Nanobody variants against a YqgF/RNase H-like protein

The target is a YqgF/RNase H-like domain-containing protein from Mesangiospermae.

Target sequence: MKYVRPLMLFRDLTKRDALEHGRLLGLDVGDKYVGLAVSDPDNKIACPLSVLLRKKTTMDLMAQDFQKMISEFSLAGFIVGYPFDRLRNNPDAMQVKIFIDDLCKTGKLEGVKYTFWDECFTSKNVELLIKPLNLLPAVSKTIIDKFAAVGILQGYLDYFNRRPELGET

Starting nanobody, numbered sequentially: DVQLVESGGGLVQAGGSLRLSCAASGFTVYTSIMYWGRQAPGKGREWVSGIFAFGGLTAYASSVKGRFTISRDNAKNTLYLQMNNLKPEDTALYYCAKRSLGPTAYDYWGQGTQVTVSS

In silico complex, binder last:
Amino acid sequence: MKYVRPLMLFRDLTKRDALEHGRLLGLDVGDKYVGLAVSDPDNKIACPLSVLLRKKTTMDLMAQDFQKMISEFSLAGFIVGYPFDRLRNNPDAMQVKIFIDDLCKTGKLEGVKYTFWDECFTSKNVELLIKPLNLLPAVSKTIIDKFAAVGILQGYLDYFNRRPELGET
Amino acid sequence: DVQLVESGGGLVQAGGSLRLSCAASGFTVYTSIMYWGRQAPGKGREWVSGIFAFGGLTAYASSVKGRFTISRDNAKNTLYLQMNNLKPEDTALYYCAKRSLGPTAYDYWGQGTQVTVSS
């Protein structure tokens, strides 16, 4: 996997020679679960996709699922939630980097671009983002907490879509 | 050409069980968000149960939780709804649906299968 800056990943989406521009996958990396969101084909709206169980013994299976996601949705890259804390030894930030390293070690995601984006969303903020999408209206608060990836991805999309001049070179 | 074909409905006594099937074509169930809805006569559509793509996280309406189980067979590209302890209030046309991703796209859904629960 290849780290790129948030702006550089957005510029890859807006290049004219990519007529069918790629979509983005948002990741909320927890200790036990990885929440996933995918952008719509126009890269405007983040939609909940999946929640995967995180285990070291099954990282190869997870990498295979990511390969299928890349193919199914024509993904241009991953938007990985990251707790931008001023403290160097933030355990939540460390476990995100460990997860990325574990994926890289599988050898199945070579060349896949990813970036970090601030995960400052609460479960209430995620609920407000999900409601207008007419998703599972009886979704419990516990399930909503697993979809913080929607907030992460939507935040990235909103930031760059409000500034289209940043995609131009 | 997304196609969804429901089956397994019928007449059943209260307390009984049915298993609904939804055969899918034109897309892959494993990589899609799928759900069951129902529509009772004279009422709007009610969401019943959903299953998320890949990892298969499930969710249920409170009225069916503990009685209904959503599942899928990815090799057969088929979605299921196991309905146990059926009540007269569960009488409805049941349909499966594929969730479209995006604000302007509509969900794809089948014609439905009738479930009638007698008291």

No experiment stands behind these structures or binding outcomes; all are predictions.

Problem 1. In the starting design, our first baseline, Phe52 in CDR2 rests against target Pro48, Leu49, Leu136 and Phe147, and Leu101 in CDR3 against target Cys47. Are Phe52Arg and Leu101Ile together predicted to make the binder stickier?

Solution. No, far less sticky, and the baseline stays. No reliable bound structure emerges. A charge probably suits that nonpolar patch poorly, though either mutation could be responsible.

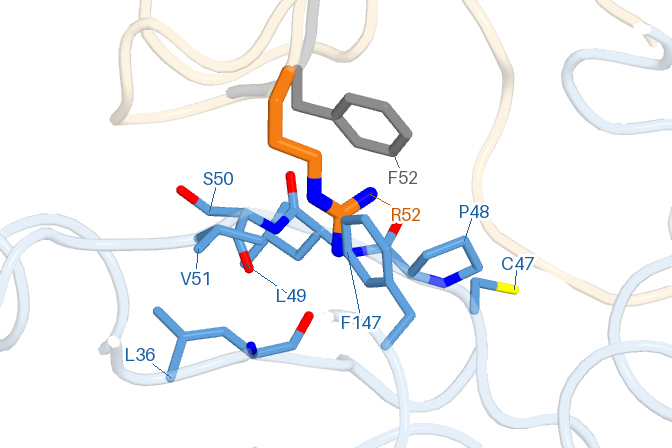
Phe52Arg overlaid on the baseline pose near target Leu49 and Phe147, with the old side chain gray, the new one orange and target residues blue. Each close-up shows one of several predicted models, with close polar atoms joined by dashes; the text follows the consensus of the predictions, so the two can differ.

Problem 2. Arg99 in CDR3 hydrogen-bonds to the target's Leu133 backbone and touches its Leu135. Any binding penalty from Arg99His combined with Phe52Arg?

Solution. Yes, a large predicted penalty, and the binder cannot be placed confidently. Both steps share Arg52, making it the likelier cause.

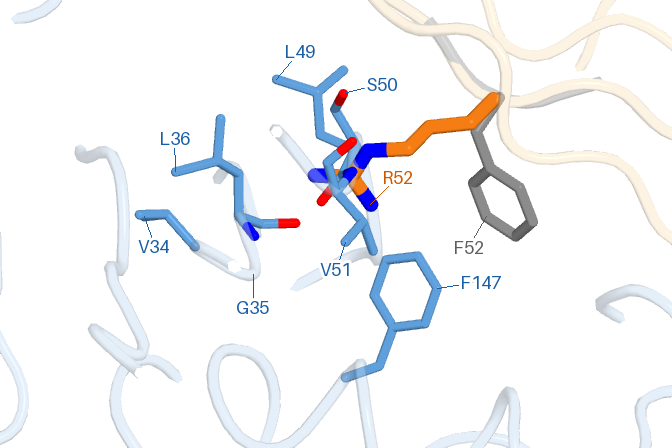
Phe52Arg overlaid on the baseline pose near target Leu49, Val51 and Phe147.

Problem 3. In CDR2, Ala53 hydrogen-bonds through its backbone to target Leu49 and Ser50, while Leu57 touches target Val51 and Phe147. Binder Leu101 still meets target Cys47. Is the Ala53Tyr, Leu57Phe, Leu101Tyr variant better, worse or the same as the baseline?

Solution. Far worse in the prediction, with no dependable pose. Three larger side chains may overcrowd the interface.

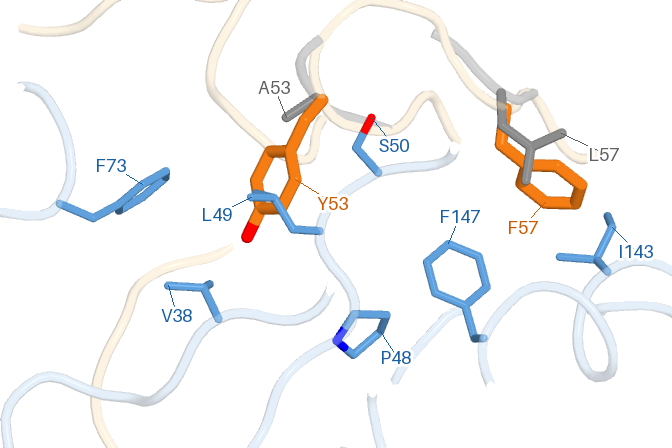
Ala53Tyr and Leu57Phe overlaid on the baseline pose near target Leu49 and Phe147.

Problem 4. Phe54 in CDR2 lies between the target's strand residues Leu49 and Ser50 and its helical Asp65, Lys68, Met69 and Phe73. Does Phe54His make the binder stickier?

Solution. No, it is predicted to be far less sticky, and its placement is uncertain. The smaller, polar ring probably fills this largely hydrophobic site poorly.

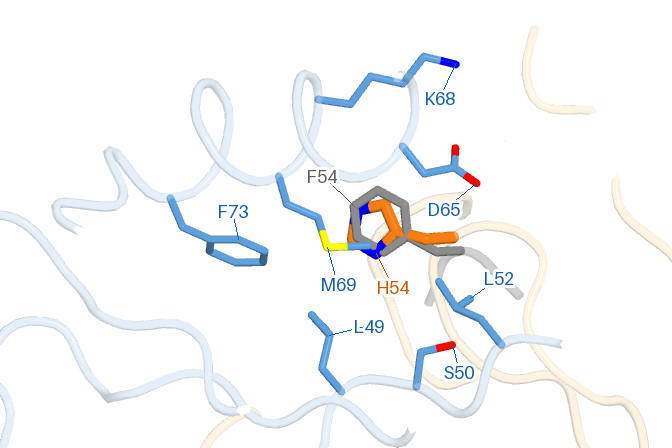
Phe54His among target Leu49, Met69 and Phe73.

Problem 5. Thr31 in CDR1 touches and hydrogen-bonds to target Glu72. Any binding penalty from Thr31Pro?

Solution. Yes, a large computed penalty, without a trustworthy pose. Proline has neither a hydroxyl nor a backbone NH, so it may forfeit the bond and also distort the loop.

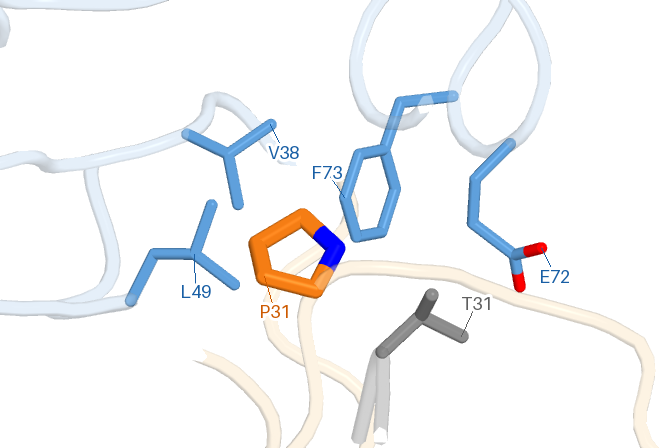
Thr31Pro overlaid on the baseline pose near target Glu72 and Phe73.

Problem 6. Gly102 in CDR3 only grazes target Asp40 and Cys47. Is Gly102Asp better, worse or the same for binding?

Solution. Better, as predicted here, and it becomes the baseline. Asp102 touches target Pro41, despite the like charge of target Asp40 nearby. Binder Leu101 gains a backbone hydrogen bond to target Arg23 and contact with target Val38, while binder Phe54 loses target Lys68. The benefit may come from reseating the loop.

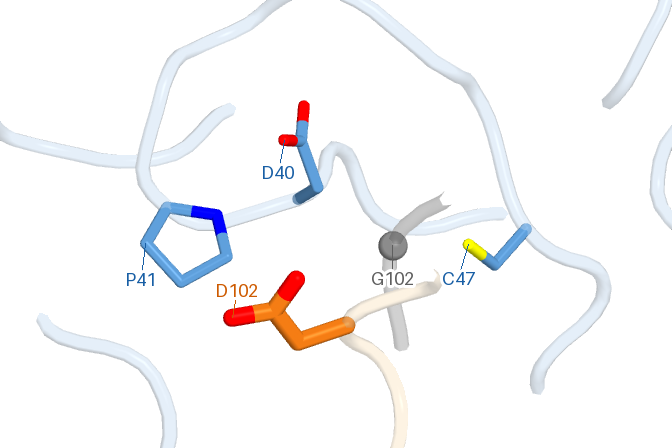
Gly102Asp beside target Asp40, Pro41 and Cys47.

Problem 7. The backbone of Gly55 in CDR2 hydrogen-bonds to target Ser50, and binder Arg99 touches target Leu135. Do Gly55Arg and Arg99Thr make the binder stickier?

Solution. Yes, stickier in the model, and both carry forward. Arg55 meets target Leu61 and forms a salt bridge and backbone hydrogen bond with target Asp65, although the target's positive Lys68 is close. Thr99 touches target Leu133. The pose shifts, bringing binder Phe52 against target Ser50 and Val51. The salt bridge plausibly helps, but this step cannot divide the credit.

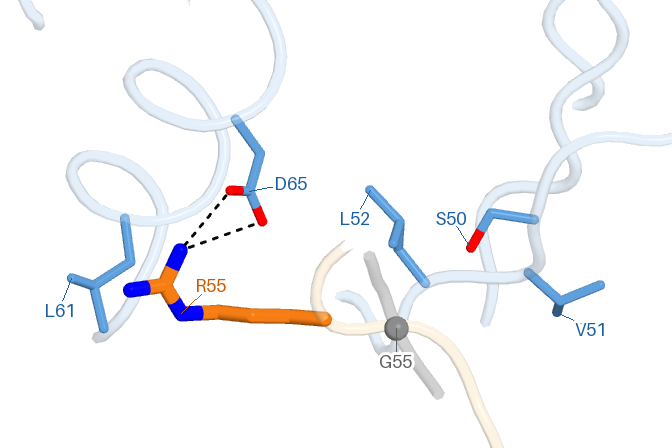
Gly55Arg beside target Ser50, Leu61 and Asp65.

Problem 8. In CDR1, Tyr30 hydrogen-bonds to target Asp65, and Ile33 touches target Pro48 and Leu49. Binder Leu57 lies against target Tyr33, Val51 and Lys146. Any binding penalty from Tyr30Phe, Ile33Phe and Leu57Asp?

Solution. Yes, a large one is predicted. Phe30 loses the hydrogen bond, Phe33 moves to target Phe147, and binder Thr31 loses its bond to target Glu72. Asp57 keeps a backbone bond to target Val51 and gains a salt bridge to target Lys146, which apparently cannot repay the lost bonds and packing.

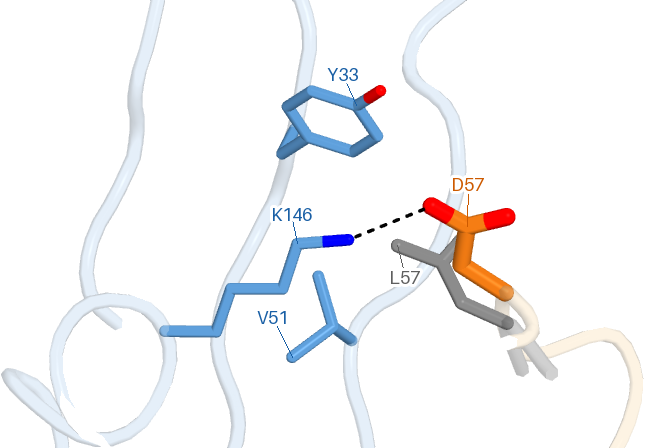
Leu57Asp beside target Tyr33, Val51 and Lys146.

Problem 9. Binder Tyr30 bonds to target Asp65, Tyr35 in CDR1 brushes target Leu133 and Asn134, and Gly56 in CDR2 skims target Ser50, Val51 and Leu52. Is the Tyr30Asn, Tyr35Arg, Gly56Arg variant better, worse or the same?

Solution. Predicted binding is far worse, with no reliable complex to inspect. Asparagine may be too short to reach its partner, and the arginines may be hard to accommodate.

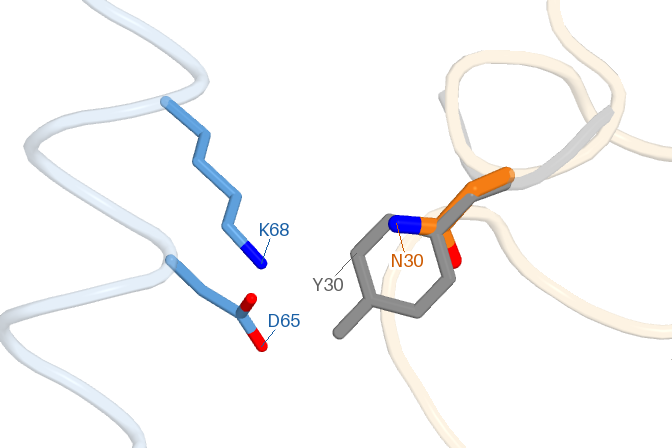
Tyr30Asn overlaid on the baseline pose near target Asp65 and Lys68.

Problem 10. Binder Phe54 now contacts target Leu49, Asp65, Lys68, Met69 and Phe73. Does Phe54Met make the binder stickier?

Solution. No, it is computed to be less sticky. Met54 keeps the other contacts but loses target Lys68 and Phe73. Together with histidine's large drop, this suggests the site wants both hydrophobicity and a broad ring.

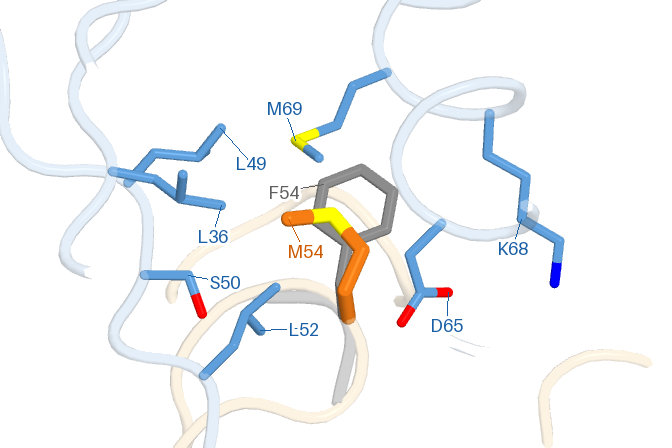
Phe54Met among target Leu49, Asp65, Lys68 and Met69.

Problem 11. Binder Gly56 makes only glancing contact with the target strand from Ser50 to Leu52. Any binding penalty from Gly56Trp?

Solution. Yes, a large modelled penalty. Trp56 finds no stable partner. Framework Trp47 gains contact with target Asn134, but binder Phe52 leaves target Ser50 and Val51, and binder Thr31 loses its hydrogen bond. Glycine may permit a turn that tryptophan disrupts.

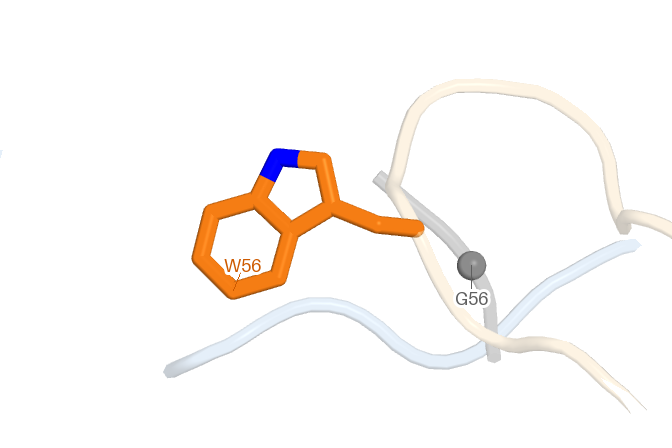
Gly56Trp, with the old binder overlaid on the new pose and no target residue near enough to draw.

Problem 12. Binder Arg55 touches target Leu61 and pairs with target Asp65. Is Arg55Gly better, worse or the same as the baseline?

Solution. Worse, by prediction. Gly55 merely brushes target Leu52, and binder Thr31 again loses its bond. Because this step changes only position 55, it supports a contribution from arginine itself, probably through its grip on the helix.

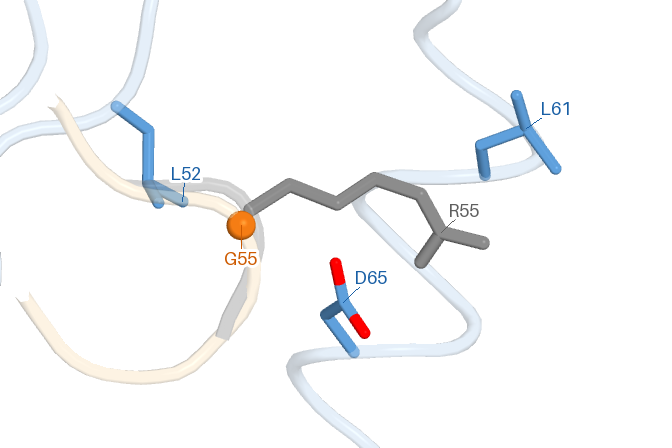
Arg55Gly beside target Leu52, Leu61 and Asp65.

Problem 13. Binder Phe52 touches target Ser50, Val51 and Phe147. In CDR3, Thr99 meets target Leu133, and Asp102 now only grazes target Cys47. Do Phe52Tyr, Thr99Arg and Asp102Leu make the binder stickier?

Solution. Yes, stickier in the prediction, and all three enter the baseline. Tyr52 spans target Leu49 to Val51 and target Leu129, Pro132 and Leu133, hydrogen-bonding to the Leu129 backbone. Arg99 bonds to the backbone of target Leu135, and binder Trp47 to that of target Leu133. Leu102 makes little contact. Satisfying these backbone groups may explain the gain, though no mutation is isolated.

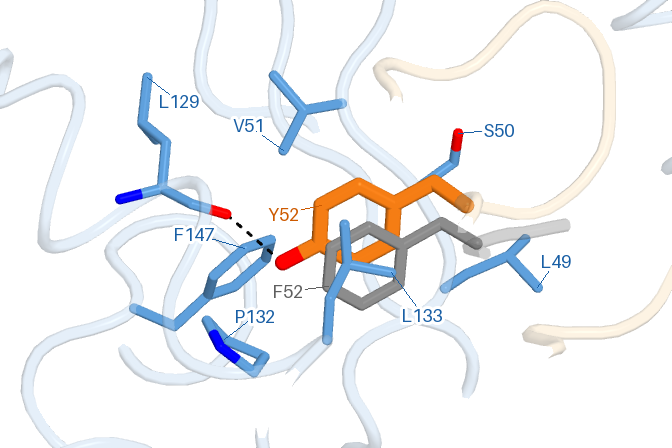
Phe52Tyr among target Leu49, Val51, Leu129, Pro132 and Leu133.

Problem 14. Binder Ala53 sits against target Leu49, their backbones hydrogen-bonded. Any binding penalty from Ala53Tyr alone?

Solution. Yes, a large predicted penalty, with no convincing pose. Backbone pairing probably leaves too little room for a ring, which also fits step 3.

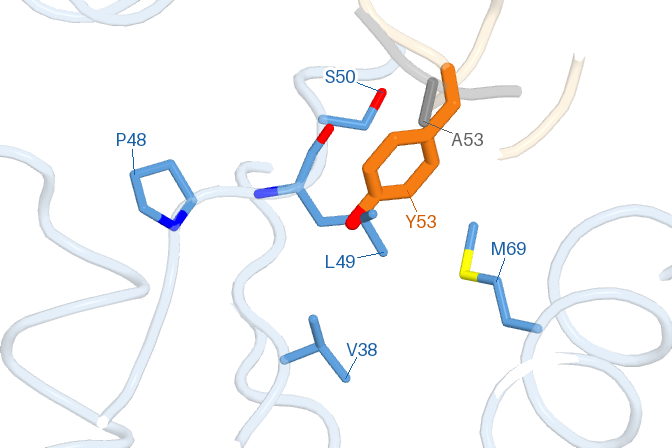
Ala53Tyr overlaid on the baseline pose near target Pro48, Leu49 and Ser50.

Problem 15. Binder Tyr30 leans on target Asp65 and hydrogen-bonds to it. Is Tyr30Trp better, worse or the same for binding?

Solution. Far worse in the model. Trp30 holds no steady contact, the pose shifts, and binder Trp47 loses target Leu133 and Asn134. Tyrosine probably places a hydroxyl at a distance that tryptophan, phenylalanine and asparagine cannot mimic.

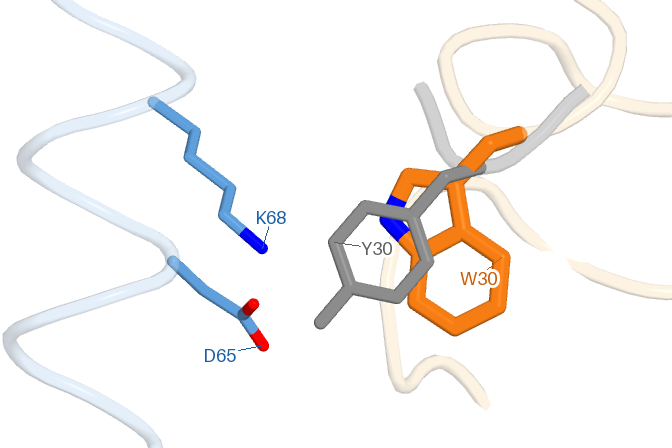
Tyr30Trp near target Asp65 and Lys68.

Problem 16. Binder Tyr52 bridges the target's Leu49 strand and Leu129 helix, binder Arg55 pairs with target Asp65, and binder Gly56 skims the strand. Do Tyr52Ile, Arg55Tyr and Gly56Ala make the binder stickier?

Solution. No, it is expected to be far less sticky, and no pose is reliable. Losing the hydroxyl at 52, the charge at 55 or the flexibility at 56 could each contribute.

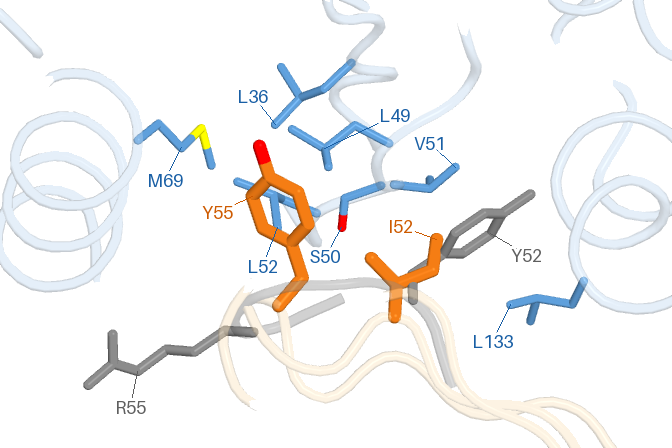
Tyr52Ile and Arg55Tyr overlaid on the baseline pose near target Leu49, Val51 and Leu133.

The best design comes from step 13. It differs from the start by Phe52Tyr, Gly55Arg and Gly102Leu, has a confidently modelled interface and is predicted to bind far better.

Final sequence: DVQLVESGGGLVQAGGSLRLSCAASGFTVYTSIMYWGRQAPGKGREWVSGIYAFRGLTAYASSVKGRFTISRDNAKNTLYLQMNNLKPEDTALYYCAKRSLLPTAYDYWGQGTQVTVSS

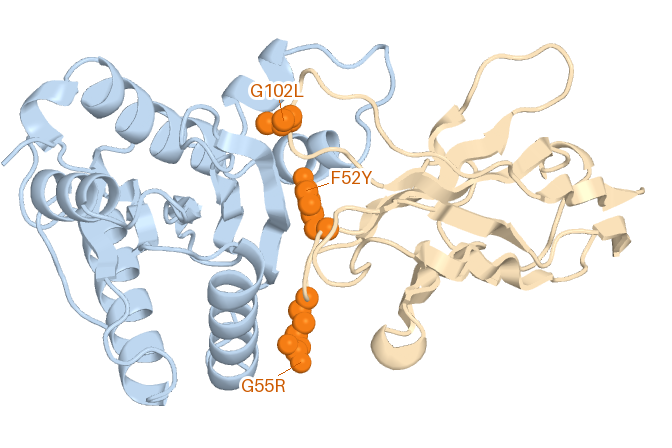
The final complex, with the target pale blue, the binder pale orange and side chains that differ from the start as orange spheres.

The predictions favor a binder whose CDR2 follows the target strand, with Ala53 and Leu57 pairing backbones with target Leu49 and Val51. Within that loop they favor a small residue at 53, a hydrophobic ring at 54, arginine at 55 facing target Asp65, and glycine at 56. Tyrosine at 52 and leucine at 57 also appear suitable, although their evidence comes from combined mutations. Binder Tyr30 and Thr31 supply hydrogen bonds to the target's acidic Asp65 and Glu72, while binder Trp47 and Arg99 hold the target backbone at Leu133 and Leu135.

The predictions argue against bulk at binder positions 53 and 56, proline at 31, replacing Tyr30 or Phe54 and, less certainly, charge at 52 or 57.